# Editing a nanobody against a DUF4357 domain protein

The target is a DUF4357 domain-containing protein from Bacillota.

Target sequence: MLLFMKRKSRKSGQVIEASCKRTNEGFVVLQGSHIETIDSESIPPGIKERRQRAKIDENGILQENILFRSPSYAAAFVIGGHVNGLVEWKTKDGVSLKEIENSEEN

Starting nanobody, numbered sequentially along the chain: QVKLQESGGGLVQPGGSLRLSCASSVPLSRLLSMGWYRQAPGKQRELVAGIVAEGKTIYADSVKGRFTISRDDAKNTVFLQMNSLTTEDTAVYYCNADVIVRGEEYYYWGQGTQVTVSS

Modelled complex:
């Protein structure tokens, strides 16, 4: 399942997009995703460490696929701060992961 | 639930040292990471130091070389050794633990311990 985050970059002010693939093993943030390069002050330590060693080019474009165990960790990696990934990750049609998981349980 | 209890705060002179402790209600091996954050009056809470599951440490630039985070797995406790303190280090210091439950990330916070560096 392919999911997207769109946000206004804190650095450039332009709308940037990241994508991830939901798999049985977790959430894969895809190469080509635009990663916010400015950390929030309250960034989780594990996310800060992962962002420091990730392959991100000078334009903020991710150069590798990265697997995360949770949608919130995947979203936090993209934005450099604490977020709720169930709300932030959405399908192409704008359906949130939270809405998808609720319908899959019913 | 993870419960965290900070201790070791207090009043110290500039140039002095303090050691903060954070006791966890669960084994540290159950956590993805633990960290120390601080919040000074009128400022946002900021990451000071963190330790991830494999033992790697992360520090804010403002504390590198002065602060050391460490863990004692047998005591379920994480420490922050703070040396060469300045008035800019005055804040409430919070312990935080990060865990994944059912694919969701949860953060647990202690109640905080006051550190005051007086000059």
């Amino acid at each position: 399942m392919l999911l997207f985050m769109k946000r206004k970059s804190r650095k450039s002010g332009q709308v940037i997009e990241a994508s991830c693939k939901r798999t049985n093993e977790g959430f894969v943030v895809l190469q080509g995703s635009h990663i916010e390069t400015i950390d929030s002050e309250s960034i989780p330590p594990g996310i800060k460490e992962r962002r420091q060693r990730a392959k991100i080019d000078e334009n903020g474009i991710l150069q590798e696929n990265i697997l995360f165990r949770s949608p919130s960790y995947a979203a936090a990696f993209v934005i450099g701060g604490h977020v709720n990934g169930l709300v932030e990750w959405k399908t192409k049609d704008g359906v949130s992961l939270k809405e998808i998981e609720n319908s899959e349980e019913n | 639930q993870v419960k965290l209890q900070e201790s070791g705060g207090g009043l110290v002179q500039p140039g002095g040292s303090l050691r903060l402790s954070c006791a966890s209600s669960v084994p540290l091996s159950r956590l993805l990471s633990m960290g120390w954050y601080r919040q000074a009056p009128g400022k946002q809470r900021e990451l000071v130091a963190g330790i991830v599951a494999e033992g790697k440490t992360i520090y804010a630039d403002s504390v590198k070389g002065r602060f050391t985070i460490s863990r004692d797995d047998a005591k379920n406790t994480v420490f922050l050794q703070m040396n060469s303190l300045t008035t800019e280090d005055t804040a409430v210091y919070y312990c935080n633990a990060d865990v994944i439950v059912r694919g969701e990330e949860y953060y647990y916070w202690g109640q905080g311990t006051q550190v005051t560096v007086s000059s």

All structures and outcomes here are computed, with a model's view of the interface standing in for lab measurements.

## Trial 1: G50N and E105S

With G50N in CDR2 and E105S in CDR3, the nanobody ranks lower than the starting design, which remains the baseline. One edit adds an amide where there was no side chain, and the other removes a negative charge. Neither design is placed reliably on the target, so contacts cannot explain the difference.

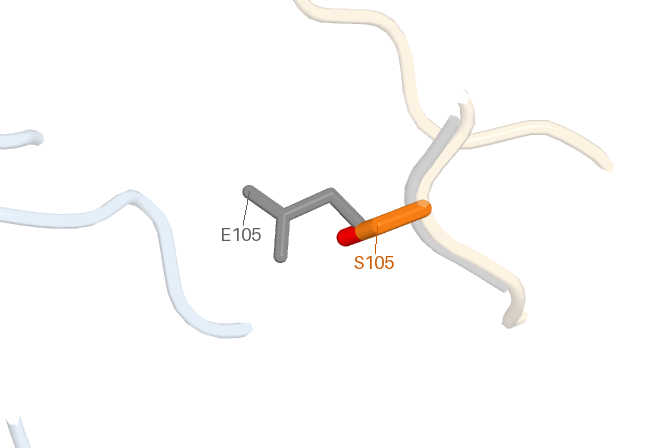
E105S is shown with the old binder laid onto the new pose, old side chain gray and new orange, with no target residue (blue in these close-ups) near enough to draw. Here and below, any dashes link polar atoms that lie close in one sampled model; the text follows the consensus of the predictions, so the two can differ.

## Trial 2: D98L and Y107A

The CDR3 edits D98L and Y107A give a predicted loss and are dropped. Leucine replaces a carboxylate with hydrocarbon, while alanine removes an aromatic ring. The binding position stays uncertain, leaving no specific interaction to blame.

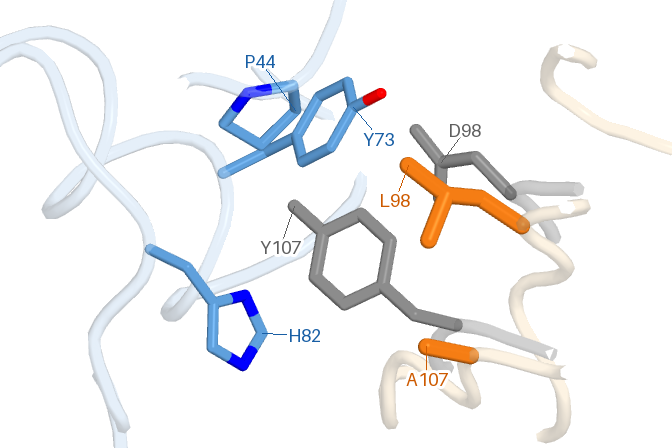
D98L and Y107A are shown with target Pro44, Tyr73 and His82.

## Trial 3: G35S and I58L

Pairing G35S in CDR1 with I58L in CDR2 is expected to reduce affinity. The chemistry changes modestly, with a small hydroxyl side chain added and a hydrophobic branch shifted. The model again finds no dependable arrangement to interpret, and the baseline stands.

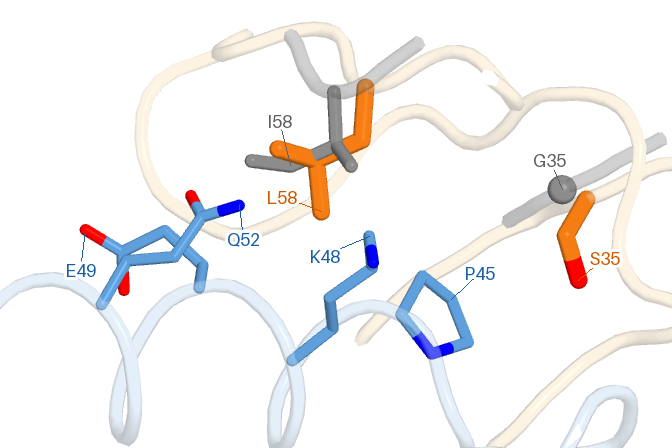
G35S and I58L are shown with target Pro45, Lys48, Glu49 and Gln52.

## Trial 4: D98N and E105Y

A design carrying D98N and E105Y is predicted to bind worse and is set aside. Both edits remove negative charge from CDR3, and tyrosine adds bulk. Without a trustworthy complex, the cause remains open.

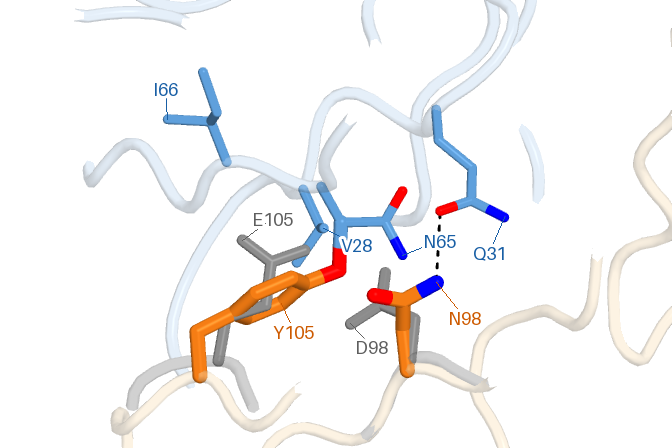
D98N and E105Y are shown with target Val28, Gln31, Asn65 and Ile66, with the old binder laid onto the new pose.

## Trial 5: I58T and G103S

I58T and G103S leave the ranking about the same, and neither is kept. Each introduces a hydroxyl, in CDR2 and CDR3 respectively. Since both designs dock uncertainly, the tie says little about what these positions need.

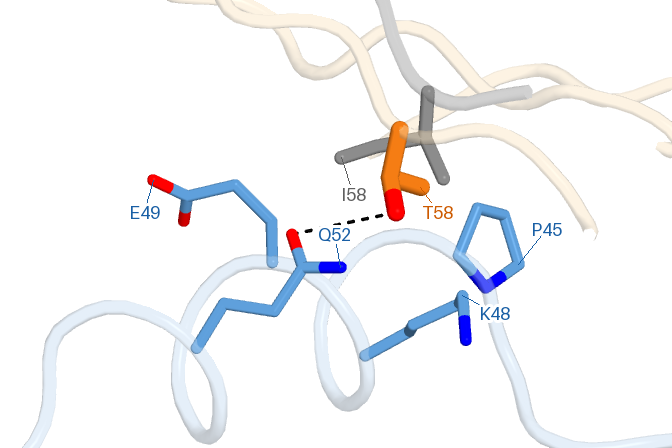
I58T is shown with target Pro45, Lys48, Glu49 and Gln52.

## Trial 6: K56R and G103R

K56R and G103R bring a large predicted gain and become part of the baseline. The nanobody now has a well-defined place on the target. In CDR2, Arg56 lies against Glu49 and Arg53 on a target helix, forming a salt bridge with Glu49 despite the nearby positive charge of Arg53. In CDR3, Arg103 brushes target Arg22, Phe27, Arg69, Ser70 and Pro71.

Arginine keeps lysine's charge but offers a broad, flat group well suited to pairing with a carboxylate. Replacing glycine adds reach and may also restrict the loop. Either could help, and their shares cannot be separated.

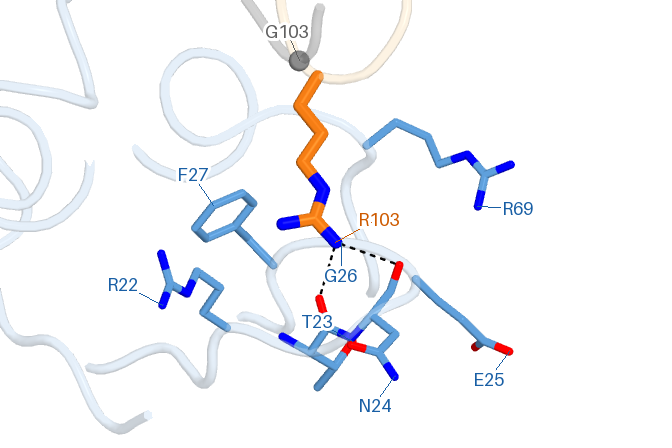
G103R is shown with target residues including Arg22, Thr23, Phe27 and Arg69.

## Trial 7: S33I and R56P

Together, S33I in CDR1 and R56P are predicted to destabilize the complex severely, so both are discarded. The model can no longer place the nanobody with confidence. In the baseline, its Ser33 grazes target Pro45 and Gly46, where isoleucine may be too bulky. Proline cannot reproduce the salt bridge from binder Arg56 to target Glu49, and it also constrains the backbone.

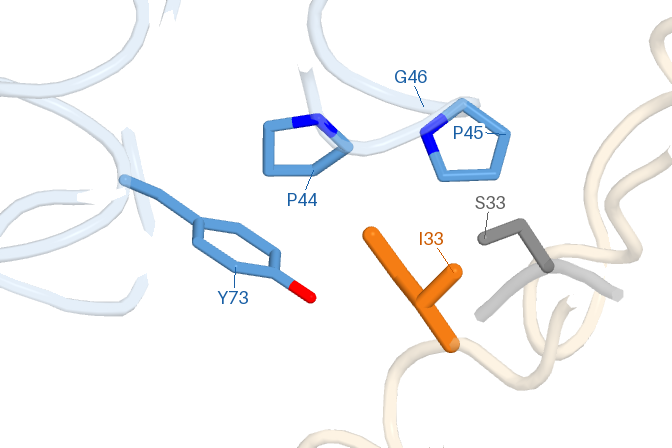
S33I is shown with target Pro44, Pro45, Gly46 and Tyr73.

## Trial 8: I100Y and E105D

The CDR3 pair I100Y and E105D ranks lower and is not retained. Binder Ile100 rests on target Arg69, and tyrosine extends that contact to Ser70 and Pro71. Binder Asp105 preserves glutamate's hydrogen bonds to target Ser70 and Ser72, but the shorter side chain leans on Ser72 instead of Tyr73.

Other contacts shift too. Binder Ser33 gains a hydrogen bond to target Tyr73, while binder Glu46, Leu47 and Val52 lose packing against target Glu41, Ile43 and Glu49, respectively. A local increase in contact may therefore come at the expense of the wider fit.

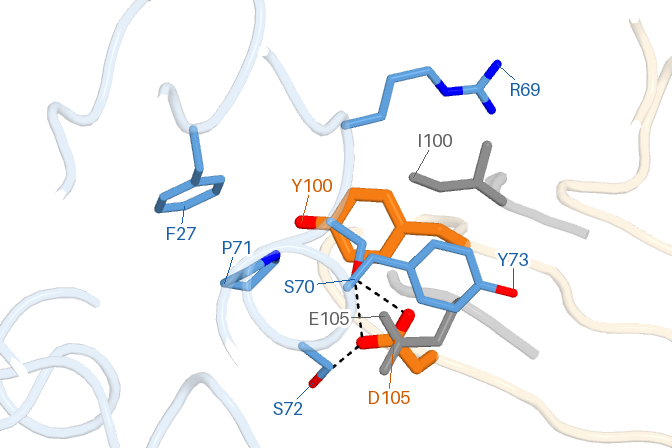
I100Y and E105D are shown with target Phe27 and the stretch from Arg69 to Tyr73.

## Trial 9: L32V and G35A

Predicted binding is essentially unchanged by L32V and G35A in CDR1, and the baseline stays. Valine, like leucine, sits against target Tyr73. Alanine's methyl group turns a glancing contact with target Pro45 into packing, but framework Tyr37 of the binder loses its own packing on that proline. The exchange may simply cancel out.

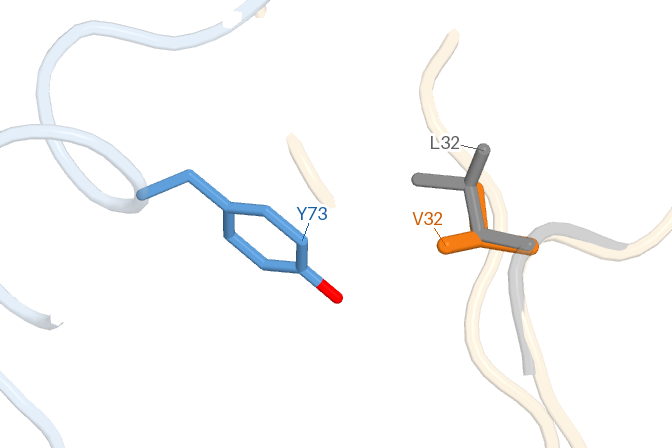
L32V is shown with target Tyr73.

## Trial 10: I100Q and R103L

Introducing I100Q and R103L is expected to reduce affinity, and both are dropped. Binder Gln100 keeps the contact with target Arg69, adds a hydrogen bond to its backbone and reaches Ser70. Binder Leu103 presses against target Phe27, Pro71, Leu86 and Glu101, replacing arginine's light contacts. Binder Arg102 also gains a salt bridge to target Glu101.

These changes look favorable, yet binder Glu46 and Leu47 again lose their packing on target Glu41 and Ile43. As in trial 8, a better-connected CDR3 may be displacing the framework.

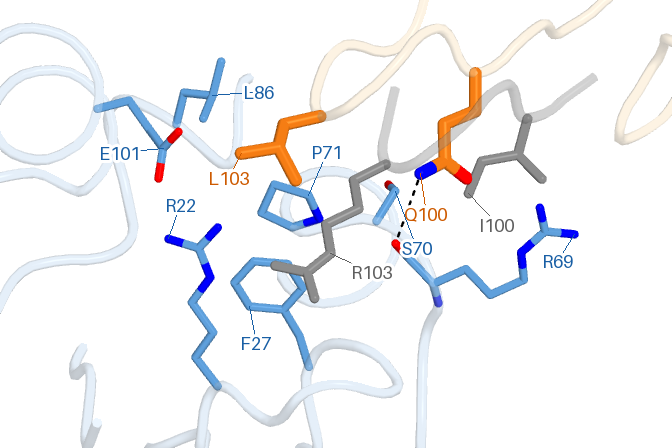
I100Q and R103L are shown with target residues including Phe27, Arg69, Pro71, Leu86 and Glu101.

## Trial 11: R103N and Y107M

R103N with Y107M produces a large predicted loss, leaving the baseline in place. Binder Asn103 still skims target Arg69, Ser70 and Pro71 but no longer reaches Arg22 or Phe27. Binder Met107 retains tyrosine's contact with target His82. Elsewhere, binder Arg56 stops packing on target Arg53, and binder Glu105 loses its hydrogen bond to target Ser70. Lost length or charge at position 103 could contribute, though these modest changes do not fully explain so steep a drop.

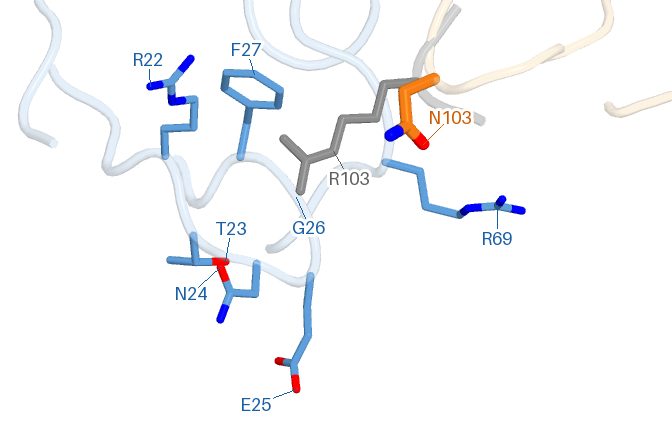
R103N is shown with target residues including Arg22, Thr23, Phe27 and Arg69.

## Trial 12: G50D and I58F

With G50D and I58F in CDR2, the nanobody is predicted to bind far worse, and neither edit survives. Its placement becomes unreliable. In the baseline, binder Gly50 lies just within reach of target Pro45, while binder Ile58 fits against Pro45, Lys48 and Glu49 of the helix. A carboxylate beside the nonpolar proline could be costly, and a rigid aromatic ring could crowd the helix.

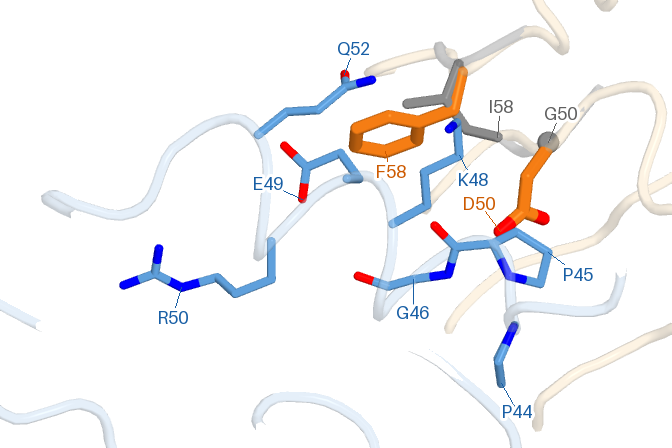
G50D and I58F are shown with target residues including Pro45, Lys48, Glu49 and Gln52, with the variant laid onto the earlier design's pose.

## Trial 13: I100V and Y107R

I100V and Y107R are expected to enhance affinity, and both join the baseline. Binder Val100 still packs on target Arg69, adds Ser70 and forms a backbone hydrogen bond to Arg69, perhaps because the smaller side chain lets the loops approach. Binder Arg107 keeps the contact with target His82 and extends to Pro44.

In the framework, Leu47 gains packing on target Lys48, and the contacts lost in trials 8 and 10 are preserved. Binder Glu105 gives up its hydrogen bond to target Ser70, suggesting that this bond is dispensable.

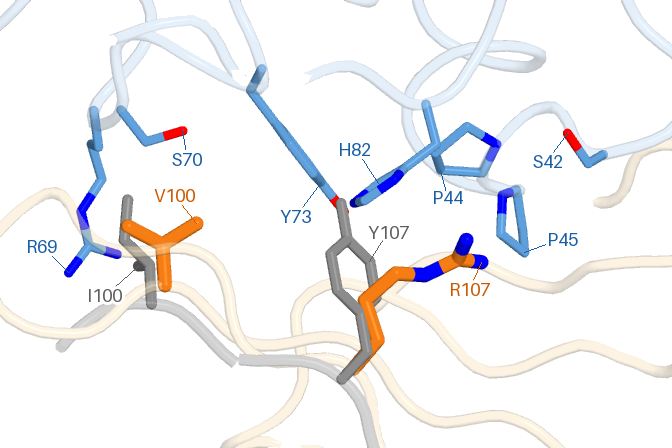
I100V and Y107R are shown with target residues including Pro44, Arg69, Ser70 and His82.

## Trial 14: S33G and D98H

The combination of S33G and D98H ranks far lower and is discarded. No dependable binding position remains. In the baseline, binder Asp98 hydrogen-bonds to target Tyr73, while binder Ser33 lightly contacts that tyrosine, Pro45 and Gly46. Histidine is larger and lacks the negative charge, so it may fail to reproduce the bond. Glycine could separately loosen CDR1.

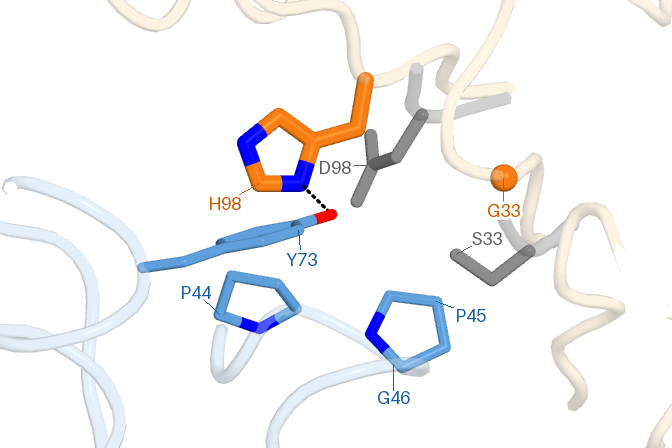
S33G and D98H are shown with target Pro44, Pro45, Gly46 and Tyr73.

## Trial 15: V52N and I58T

V52N and I58T are predicted to destabilize the complex strongly, so the baseline holds. Binder Val52 packs on target Glu49, whereas asparagine only grazes it. Binder Thr58 keeps isoleucine's contacts with target Pro45, Lys48 and Glu49 and adds a hydrogen bond to Gln52.

However, the salt bridge between binder Arg56 and target Glu49 disappears. Binder Leu47 also loses its packing on target Ile43, and binder Val100 its backbone bond to target Arg69. Making both CDR2 positions polar may weaken the hydrophobic support around Glu49.

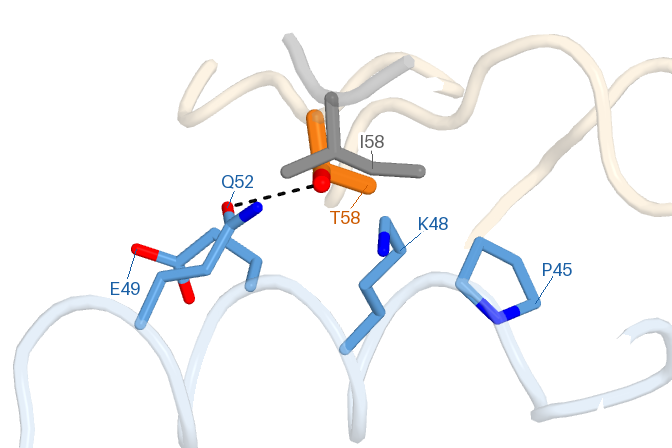
I58T is shown with target Pro45, Lys48, Glu49 and Gln52.

## Trial 16: I58V and E104R

I58V and E104R yield a predicted gain and are carried forward. Binder Val58 maintains packing on target Pro45, Lys48 and Glu49. It resembles threonine in shape but is nonpolar, which fits the idea that this site suits hydrocarbon. Neither glutamate nor arginine at CDR3 position 104 contacts the target consistently.

Binder Val100 loses its backbone bond to target Arg69, and binder Arg103 loses a salt bridge to target Glu101. The contacts thus do not explain the gain, which might reflect overall charge or loop shape.

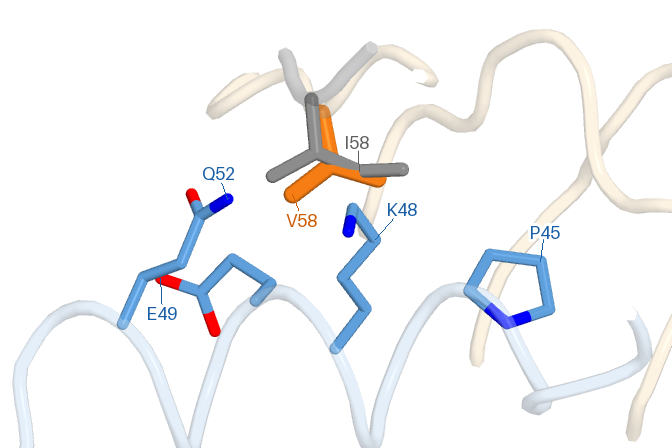
I58V is shown with target Pro45, Lys48, Glu49 and Gln52.

## The resulting design

The best design carries K56R, I58V, I100V, G103R, E104R and Y107R. It ranks far higher than the start and has a confidently predicted interface.

Final sequence: QVKLQESGGGLVQPGGSLRLSCASSVPLSRLLSMGWYRQAPGKQRELVAGIVAEGRTVYADSVKGRFTISRDDAKNTVFLQMNSLTTEDTAVYYCNADVVVRRREYRYWGQGTQVTVSS

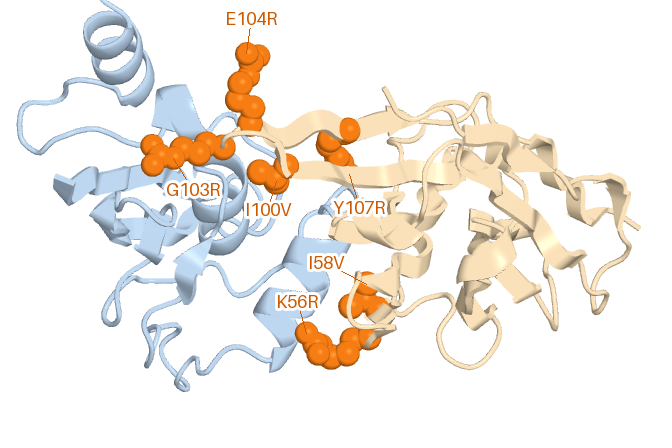
The whole final complex is shown with the target pale blue, the binder pale orange and side chains that differ from the start as orange spheres.

## What the target wants from a binder

Every trial pairs two edits, so preferences at single positions are inferences. Along the target helix bearing Pro45, Lys48 and Glu49, the predictions favor compact hydrophobic side chains at binder positions 52 and 58, with Arg56 forming a salt bridge to Glu49. The framework contributes too: Tyr37 and Leu47 pack on target Pro45 and hydrogen-bond to the target backbone at Ile43 and Glu41, respectively.

Target Tyr73 is met by packing from binder Leu32 and Glu105 and a hydrogen bond from Asp98. Elsewhere in CDR3, the predictions favor a small hydrophobic residue at 100 against target Arg69 and Ser70, and long arginines at 103 and 107. Arg103 packs on target Phe27 and bonds to the Thr23 backbone despite the nearby target Arg22, while Arg107 rests on target Pro44. Arg104 is retained without a clear contact role.

The predictions disfavor designs that put bulk or charge at binder positions 33 and 50, proline at 56, an aromatic ring at 58, polar residues at both 52 and 58, or histidine at 98 alongside glycine at 33. Extra local contacts are also a poor bargain when packing elsewhere in the interface is lost.